The target is a Fido domain-containing protein from Agaricomycetes.

Target sequence: MKTCRFTDNQYIAAGSTRSQTKKTVAMSPGTYTIQTCPFPEVDAELEYICRMAKQWIRNWRNPFASACWTHQILVSCHPFDDGNGRLARIITSIPLMQHGFPPMSVTFNQRSDYYSGIRQGHEGDYAAMVECIVFGMRESLEVIRSIFIN

Starting binder: NTLRIKVNVDGEEREVDIDVEGASKKKKKEIKKELKKINKDWNKIIKKYDKKKDSPEENKLRKQLKTILSLLGIDSPKKQKIIVRTILVQLGIL

Folding the sequences together gives this model.
């Protein structure tokens, strides 16, 4: 299913999930490997993720928890052949912006913290990812300010 | 332990929670102060951007995402416009 696809440009125009491409992919954030959703289950898992994200974004006063959960399950689902990390960060940014905060950004210097956050989040611990998001917000603002205002 | 922060969203004051496990009392106060400042600075940016005209790429992406954004409860044209431009910035297109 293509319900969460919103980055469509020349590369992602097909909008095919791994349910359609029938590809099995493992994800390695740093030295840690995460098993992704089996391709036959991707469309169902993606539909569940979108349904739950809608509830959490609209009804939950903690956008950081919503962002971290949404990010983690999208990264773990790995619904496309490529571009899943960027997609996850973009969708994760929606609850943040809805509650008055800038979008999520991960700089090169934060990559180790980001991968650690994914690893700990796979075990159900979101504290590291919350810190990564908060720490990166000031930098995200500076980049966006230069582009939005100019 | 949960911090509760007053923020402004679309001109309305609201409360936002954040979990800050393991942080000292001093660190928690600093996080709360910083997030309030970030919210204020973000509002200034989106207010200035709201006055800019959409590019052709922004219009195309907004149309493509309209259904998804509505499903996520983002029905305000202003919020959709800002989210679309933010996405283009993060993709490196803008």
């Amino acid at each position: 299913m293509k319900t969460c696809r919103f980055t469509d440009n020349q590369y992602i125009a097909a909008g095919s999930t791994r349910s359609q491409t029938k590809k099995t992919v493992a994800m390695s954030p740093g030295t840690y490997t995460i098993q992704t959703c089996p391709f036959p289950e991707v469309d169902a898992e993606l539909e569940y993720i979108c349904r739950m994200a809608k509830q959490w974004i609209r009804n939950w006063r903690n956008p950081f928890a919503s962002a971290c959960w949404t990010h983690q399950i999208l990264v773990s689902c790995h619904p496309f052949d490529d571009g899943n990390g960027r997609l996850a960060r973009i969708i994760t940014s929606i609850p943040l912006m809805q509650h008055g905060f800038p979008p999520m950004s991960v700089t090169f210097n934060q990559r180790s913290d980001y991968y650690s956050g994914i690893r700990q989040g796979h075990e159900g611990d979101y504290a590291a990812m919350v810190e990564c998001i908060v720490f990166g917000m000031r930098e995200s603002l500076e980049v966006i300010r230069s582009i939005f205002i100019n | 332990n949960t911090l509760r922060i007053k923020v402004n969203v679309d001109g309305e004051e609201r409360e936002v929670d954040i979990d800050v496990e393991g942080a000292s009392k001093k660190k928690k106060k600093e996080i709360k102060k910083e997030l309030k400042k970030i919210n204020k600075d973000w509002n200034k940016i989106i207010k200035k951007y709201d006055k800019k005209k959409d590019s052709p790429e922004e219009n195309k992406l907004r149309k493509q995402l309209k259904t998804i954004l509505s499903l996520l409860g983002i029905d305000s044209p202003k919020k959709q416009k800002i989210i679309v431009r933010t996405i283009l910035v993060q993709l490196g297109i803008l």

None of these binders has been made or tested, so every structure and binding effect described is a prediction.

## R4I/L71M

What happens with R4I/L71M, in the binder's first strand and second helix?

Predicted binding is about the same, so the starting design remains the baseline. R4I removes a positive charge near target R61, while position 71 trades a backbone hydrogen bond to target K54 for contact with target C50. Relieving the likely repulsion brings no net gain here.

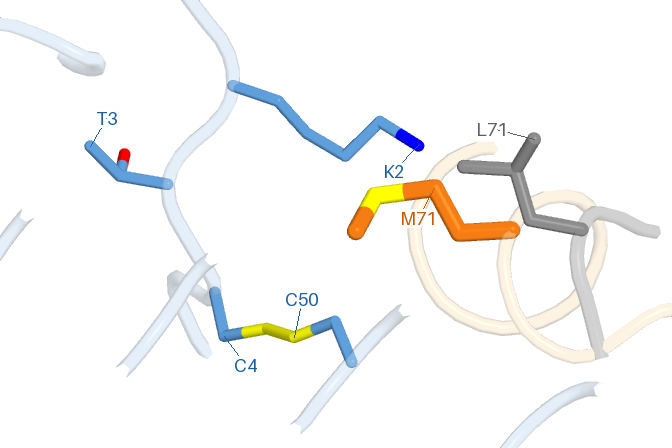
L71M near target C4 and C50, with the old side chain gray, the new one orange and target residues blue. Each close-up shows one of several predicted models, with close polar atoms joined by dashes; the text counts only contacts that most of the models share.

## K52N/T86H

How does K52N/T86H, in a binder loop and helix 3, fare?

It comes out level in the prediction and is dropped. Binder K52's hydrogen bonds to the target backbone at F148, I149 and N150 disappear, and H86 only grazes target P103 and F148. The original contacts may be dispensable.

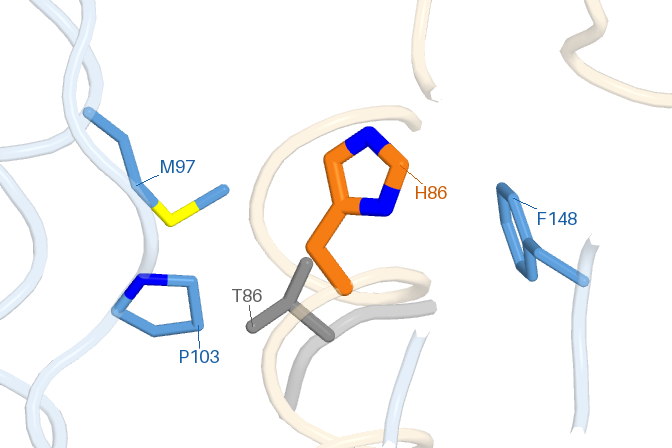
T86H with target M97, P103 and F148.

## L35I/I83T

What does L35I/I83T do in helices 1 and 3?

It is predicted to impair binding. Binder I35 keeps leucine's partners, target F64, F101 and V134, but the smaller, polar T83 hardly reaches target M97. Reduced hydrophobic contact or altered branching could be responsible.

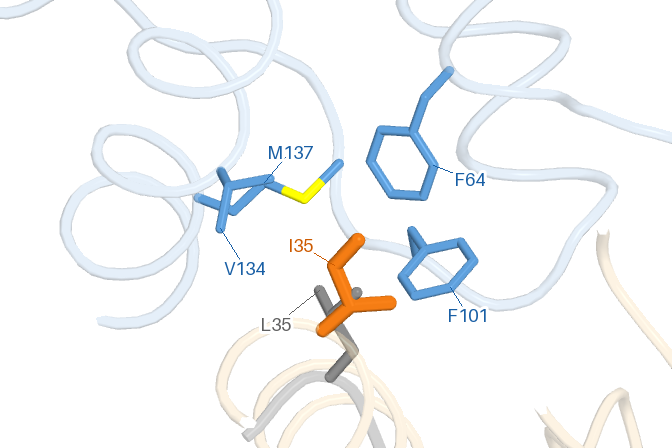
L35I among target F64, F101, V134 and M137.

## L72V/I82L

Does L72V/I82L, in helices 2 and 3, make a difference?

The prediction hardly moves, and the baseline stays. Binder position 72 shifts from target K54 to I57, while position 82 exchanges a glancing contact with target F148 for one with M97. Both side chains remain hydrophobic, which may explain the tolerance.

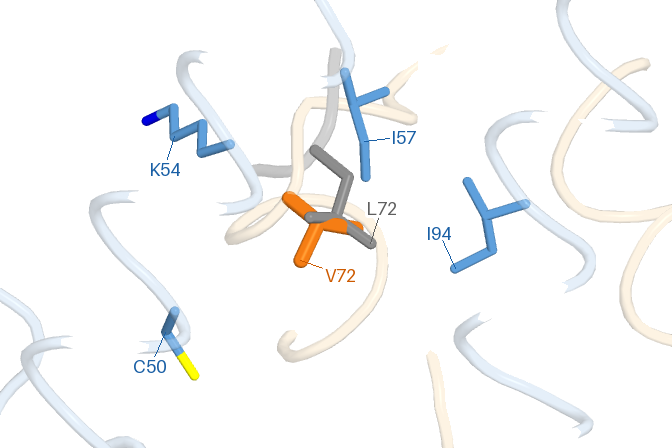
L72V with target C50, K54, I57 and I94.

## N8S/R85Q

What follows from N8S/R85Q, in strand 1 and helix 3?

By the model, this variant is about as likely to bind, and it is not kept. Binder position 8 skims target G100 either way. Q85 loses arginine's hydrogen bond to the backbone of target I147 but still rests against F148.

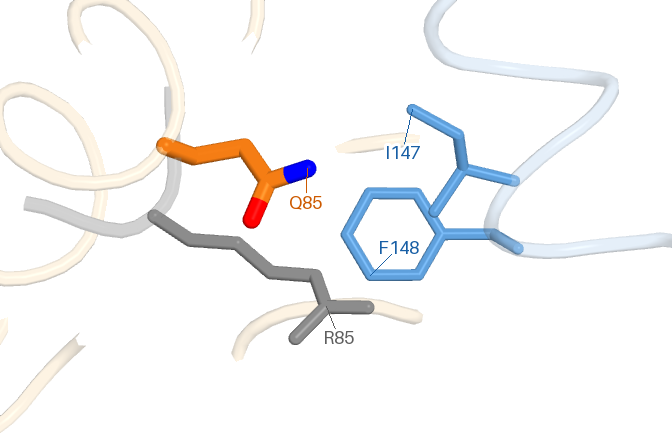
R85Q beside target I147 and F148.

## R4T/V9I

How does the first strand take R4T/V9I?

Predicted stability is essentially unchanged, as is the baseline. Binder I9 lies against target H99 just as valine does. T4 removes the like charge near target R61, which gains a salt bridge to binder E15, again without net benefit.

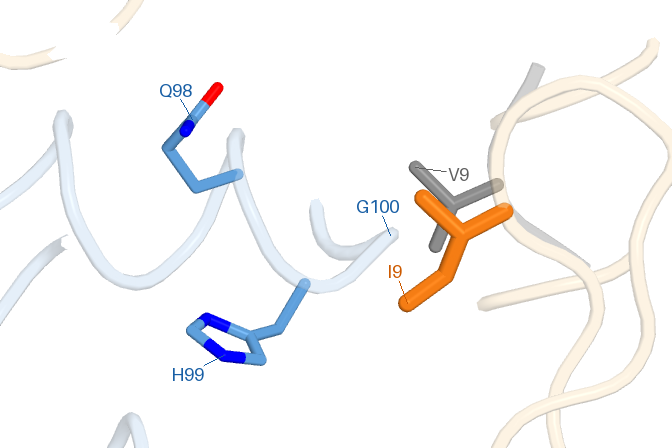
V9I with target Q98, H99 and G100.

## L69A/L71F

What comes of L69A/L71F in helix 2?

It ties with the baseline in the prediction and is set aside. Binder position 69 has no lasting target contact in either form. The F71 ring leans on target K54, replacing a backbone hydrogen bond in what may be an even trade.

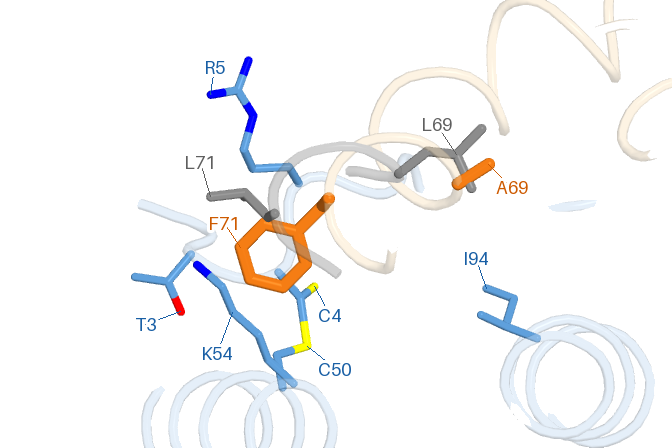
L69A/L71F with target C50, K54 and I94.

## K37Q/R85Q

Does removing two positive charges with K37Q/R85Q matter?

The model sees little difference, so neither swap is kept. Binder Q37, in helix 1, no longer places a like charge near target R138, while Q85 only brushes target F148. The effects may be small or may cancel.

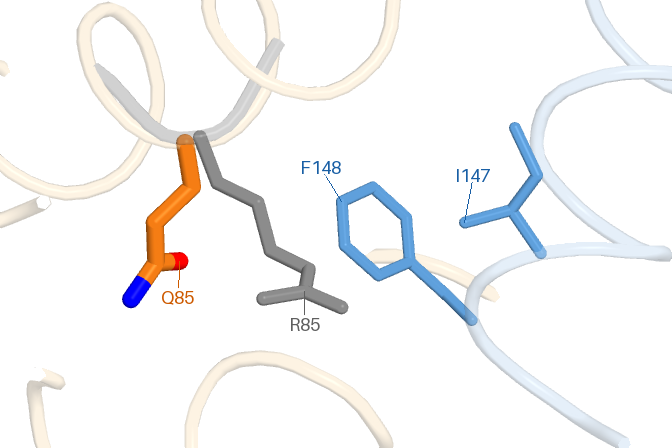
R85Q near target I147 and F148.

## D41L/L69K

What is the effect of D41L/L69K, in helices 1 and 2?

The pair is predicted to destabilize the complex. Binder position 41 gives up its salt bridge with target R138 for hydrophobic contact with L141, binder K69 finds no steady partner, and the binder shifts on the target. Earlier variants lose that bridge without penalty, so its loss alone is an unlikely explanation.

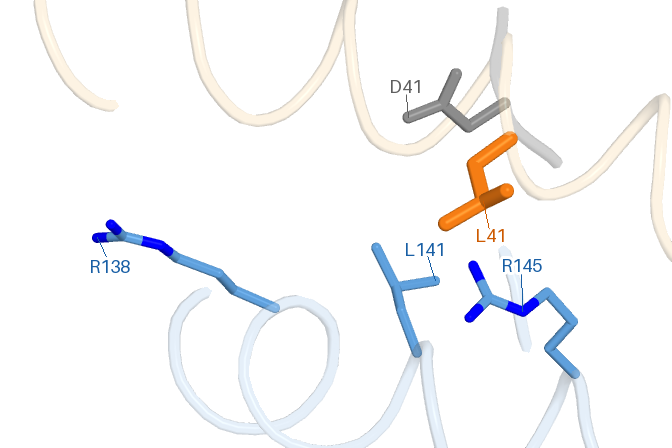
D41L with target R138, L141 and R145.

## I18M/I45L

How does I18M/I45L, in strand 2 and helix 1, compare?

Predicted binding holds steady, and the baseline stands. Binder M18 keeps target F64 but loses V130, which binder V20 now covers. L45 leaves target F148 for L141 and I144 while retaining R145, so the packing appears simply to be redistributed.

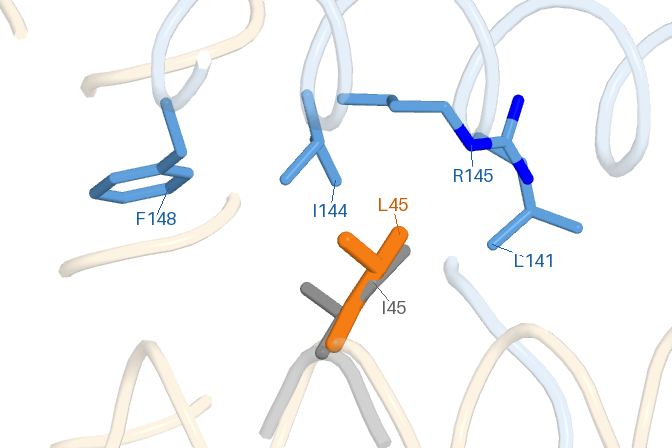
I45L among target L141, I144, R145 and F148.

## V16E/I93T

What if V16E/I93T makes strand 2 and the binder's tail more polar?

The variant is less likely to bind, by the model. Binder V16 nestles against target P63, H99 and F101; glutamate adds a hydrogen bond to H99 but loses F101. A charge may suit this largely nonpolar patch poorly, although I93T, which makes no steady target contact, could also contribute.

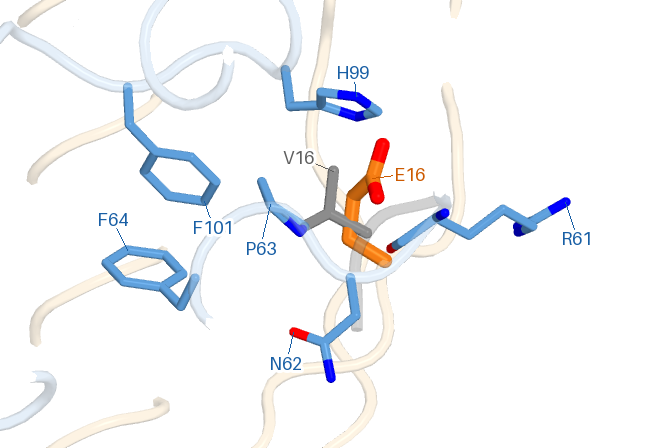
V16E with target P63, H99 and F101.

## V9I/Q90F

Where does V9I/Q90F, in strand 1 and helix 3, land?

It comes out behind in the prediction. Binder I9 still meets target H99. F90 spreads over target P102, P103, S105, S140 and I144 but cannot make glutamine's hydrogen bond to the M104 backbone. Since V9I is tolerated alongside R4T, that lost bond is a plausible cause, though neither swap is tested alone.

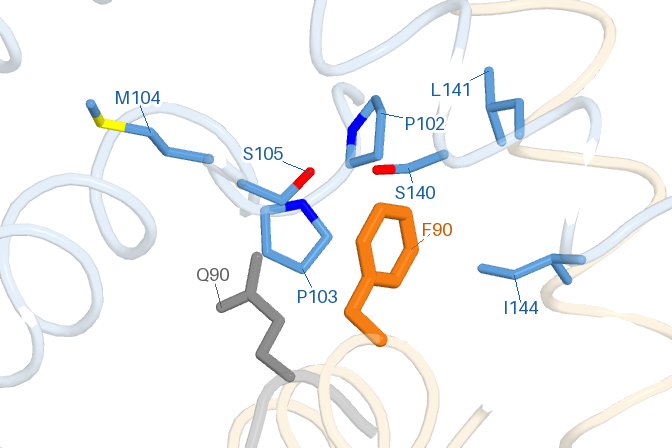
Q90F with target P102, P103, M104, S105 and I144.

## R62Y/I68T

What does R62Y/I68T do in helix 2?

It is predicted to improve binding and becomes the baseline. Neither binder position holds a steady target contact before or after. Elsewhere, binder I45 gains target I144, while the salt bridge from binder D41 and some helix 3 packing disappear. These contacts do not explain the gain.

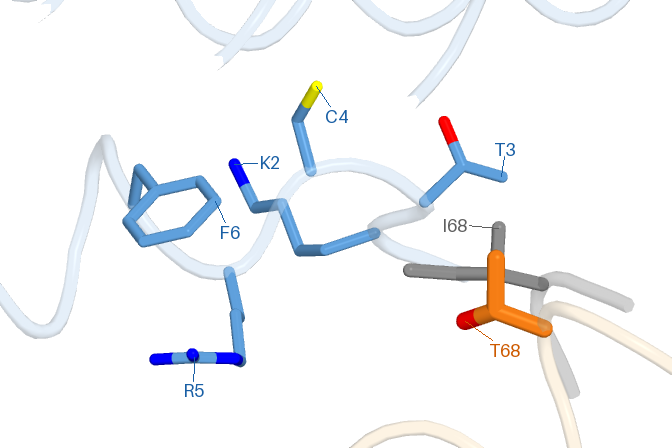
I68T with target residues K2 through F6.

## R85L/Q90W

How does helix 3 respond to R85L/Q90W?

The model predicts impaired binding. Binder L85 loses arginine's contacts with target I147 and F148, and W90 lies against target I90 without the hydrogen bond to the M104 backbone. This echoes the Q90F variant and suggests that aromatic bulk is a poor substitute for glutamine, though R85L may share the blame.

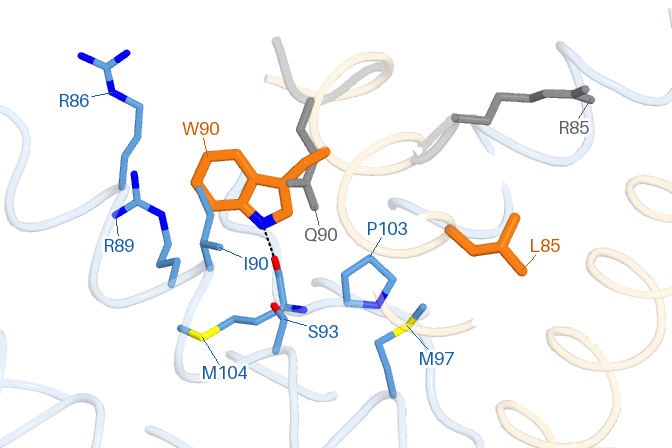
R85L/Q90W with target I90, S93 and M104, the old binder laid onto the new pose.

## D17E/L72M

Does D17E/L72M, in strand 2 and helix 2, change the picture?

The predicted result is a draw, and the swaps are dropped. Binder E17 preserves the backbone pairing with target R61 and forms a salt bridge to it. M72 meets target F6 and I57 in place of K54, I94 and Q98.

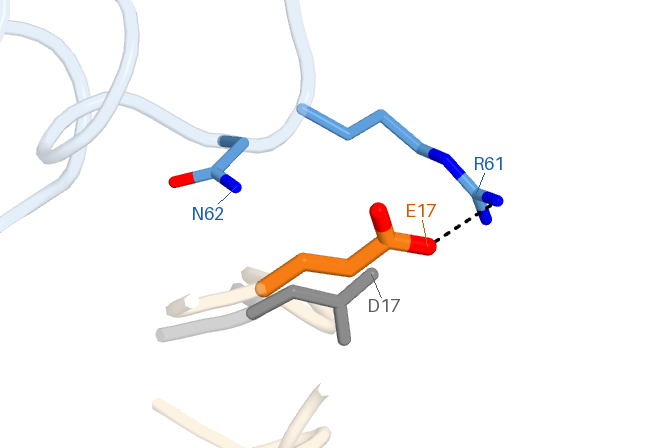
D17E beside target R61 and N62.

## R4Q/Q64W

What results from R4Q/Q64W, in strand 1 and helix 2?

It falls far behind in the prediction. Binder Q4 has no steady contact, while W64 reaches target A14 where glutamine only skims R5 and N9. Hydrogen bonds from binder D19 to target N62 and from binder W42 to target F101 vanish. Other variants tolerate losing R4, so the bulky tryptophan may disturb the fit, but its effect is not isolated.

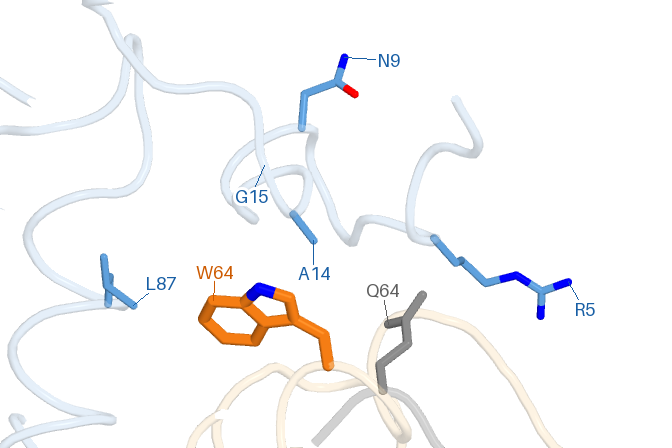
Q64W with target R5, N9 and A14.

## I38L/K79R

How does I38L/K79R, in helices 1 and 3, fare?

It is predicted to stabilize the complex, and both swaps join the baseline. Binder L38 keeps target P102 and M137 and trades L141 for R138. R79 hydrogen-bonds to the backbone of target M97, which lysine scarcely reaches. Binder K27 and I31 also gain contacts along target E131, V134 and F135. Better seating of helix 1, the new bond, or both could account for the gain.

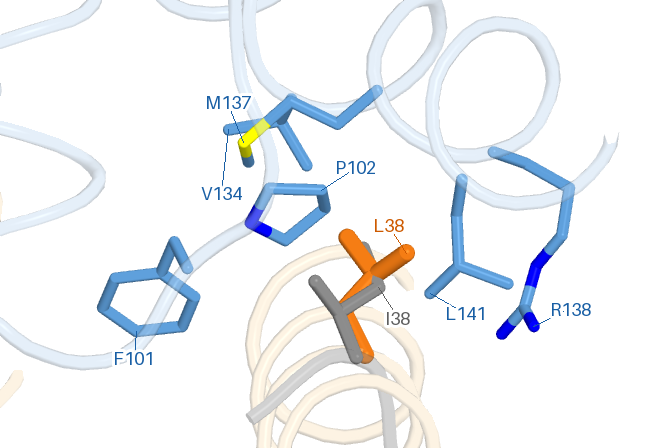
I38L among target P102, M137, R138 and L141.

## E30M/K37A

What happens when E30M/K37A removes two charges from helix 1?

Predicted binding is much the same, so the baseline is retained. Binder M30 rests on target F135 as glutamate does, and A37 removes the like charge near target R138. As with K37Q, easing that repulsion yields no evident advantage.

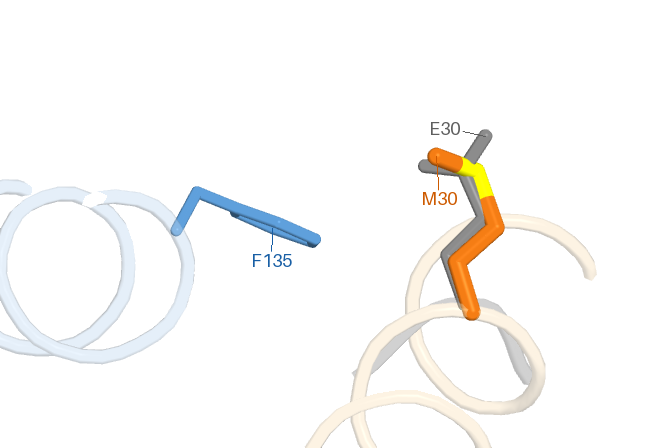
E30M beside target F135.

## The resulting design

The best design carries I38L/R62Y/I68T/K79R and comes out far ahead of the start in the prediction, with a confidently modelled interface.

Final binder: NTLRIKVNVDGEEREVDIDVEGASKKKKKEIKKELKKLNKDWNKIIKKYDKKKDSPEENKLYKQLKTTLSLLGIDSPKRQKIIVRTILVQLGIL

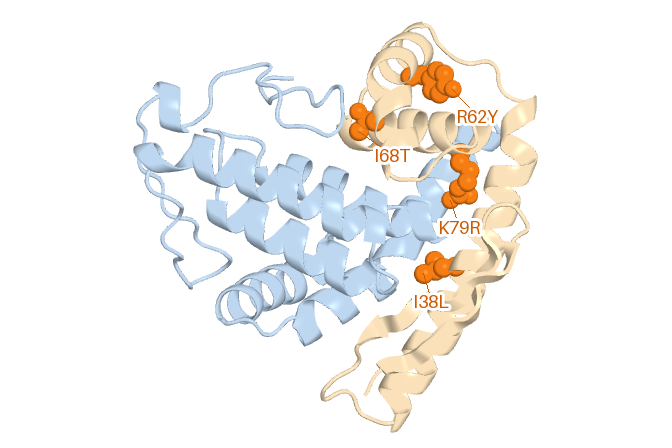
The final complex, with the target pale blue, the binder pale orange and side chains that differ from the start as orange spheres.

## What this target wants

The predictions favor a broad hydrophobic interface edged with hydrogen bonds. In binder helix 1, aliphatic L35 covers target F64, F101 and V134, L38 meets target P102 and M137, and I45 meets target L141 and F148. Aromatic W42, never varied, spans target M97, G100 to P103, and I144. Nonpolar binder V16 and I18 extend this surface from strand 2, and I83 covers target M97.

The favored polar contacts often involve the target's backbone: binder D17 bonds to target R61, binder R79 to target M97, and binder Q90 to target M104. Acidic binder E34 and D41 pair with target R138. Binder Y62 and T68 are favored together, for unclear reasons.

Variants that fall behind suggest avoiding a charge at binder position 16, aromatic side chains at 90, tryptophan at 64, and the pairs L35I/I83T and D41L/L69K, though each warning rests on swaps made together. Removing the like charges at binder positions 4 and 37 offers no predicted gain in the combinations tried.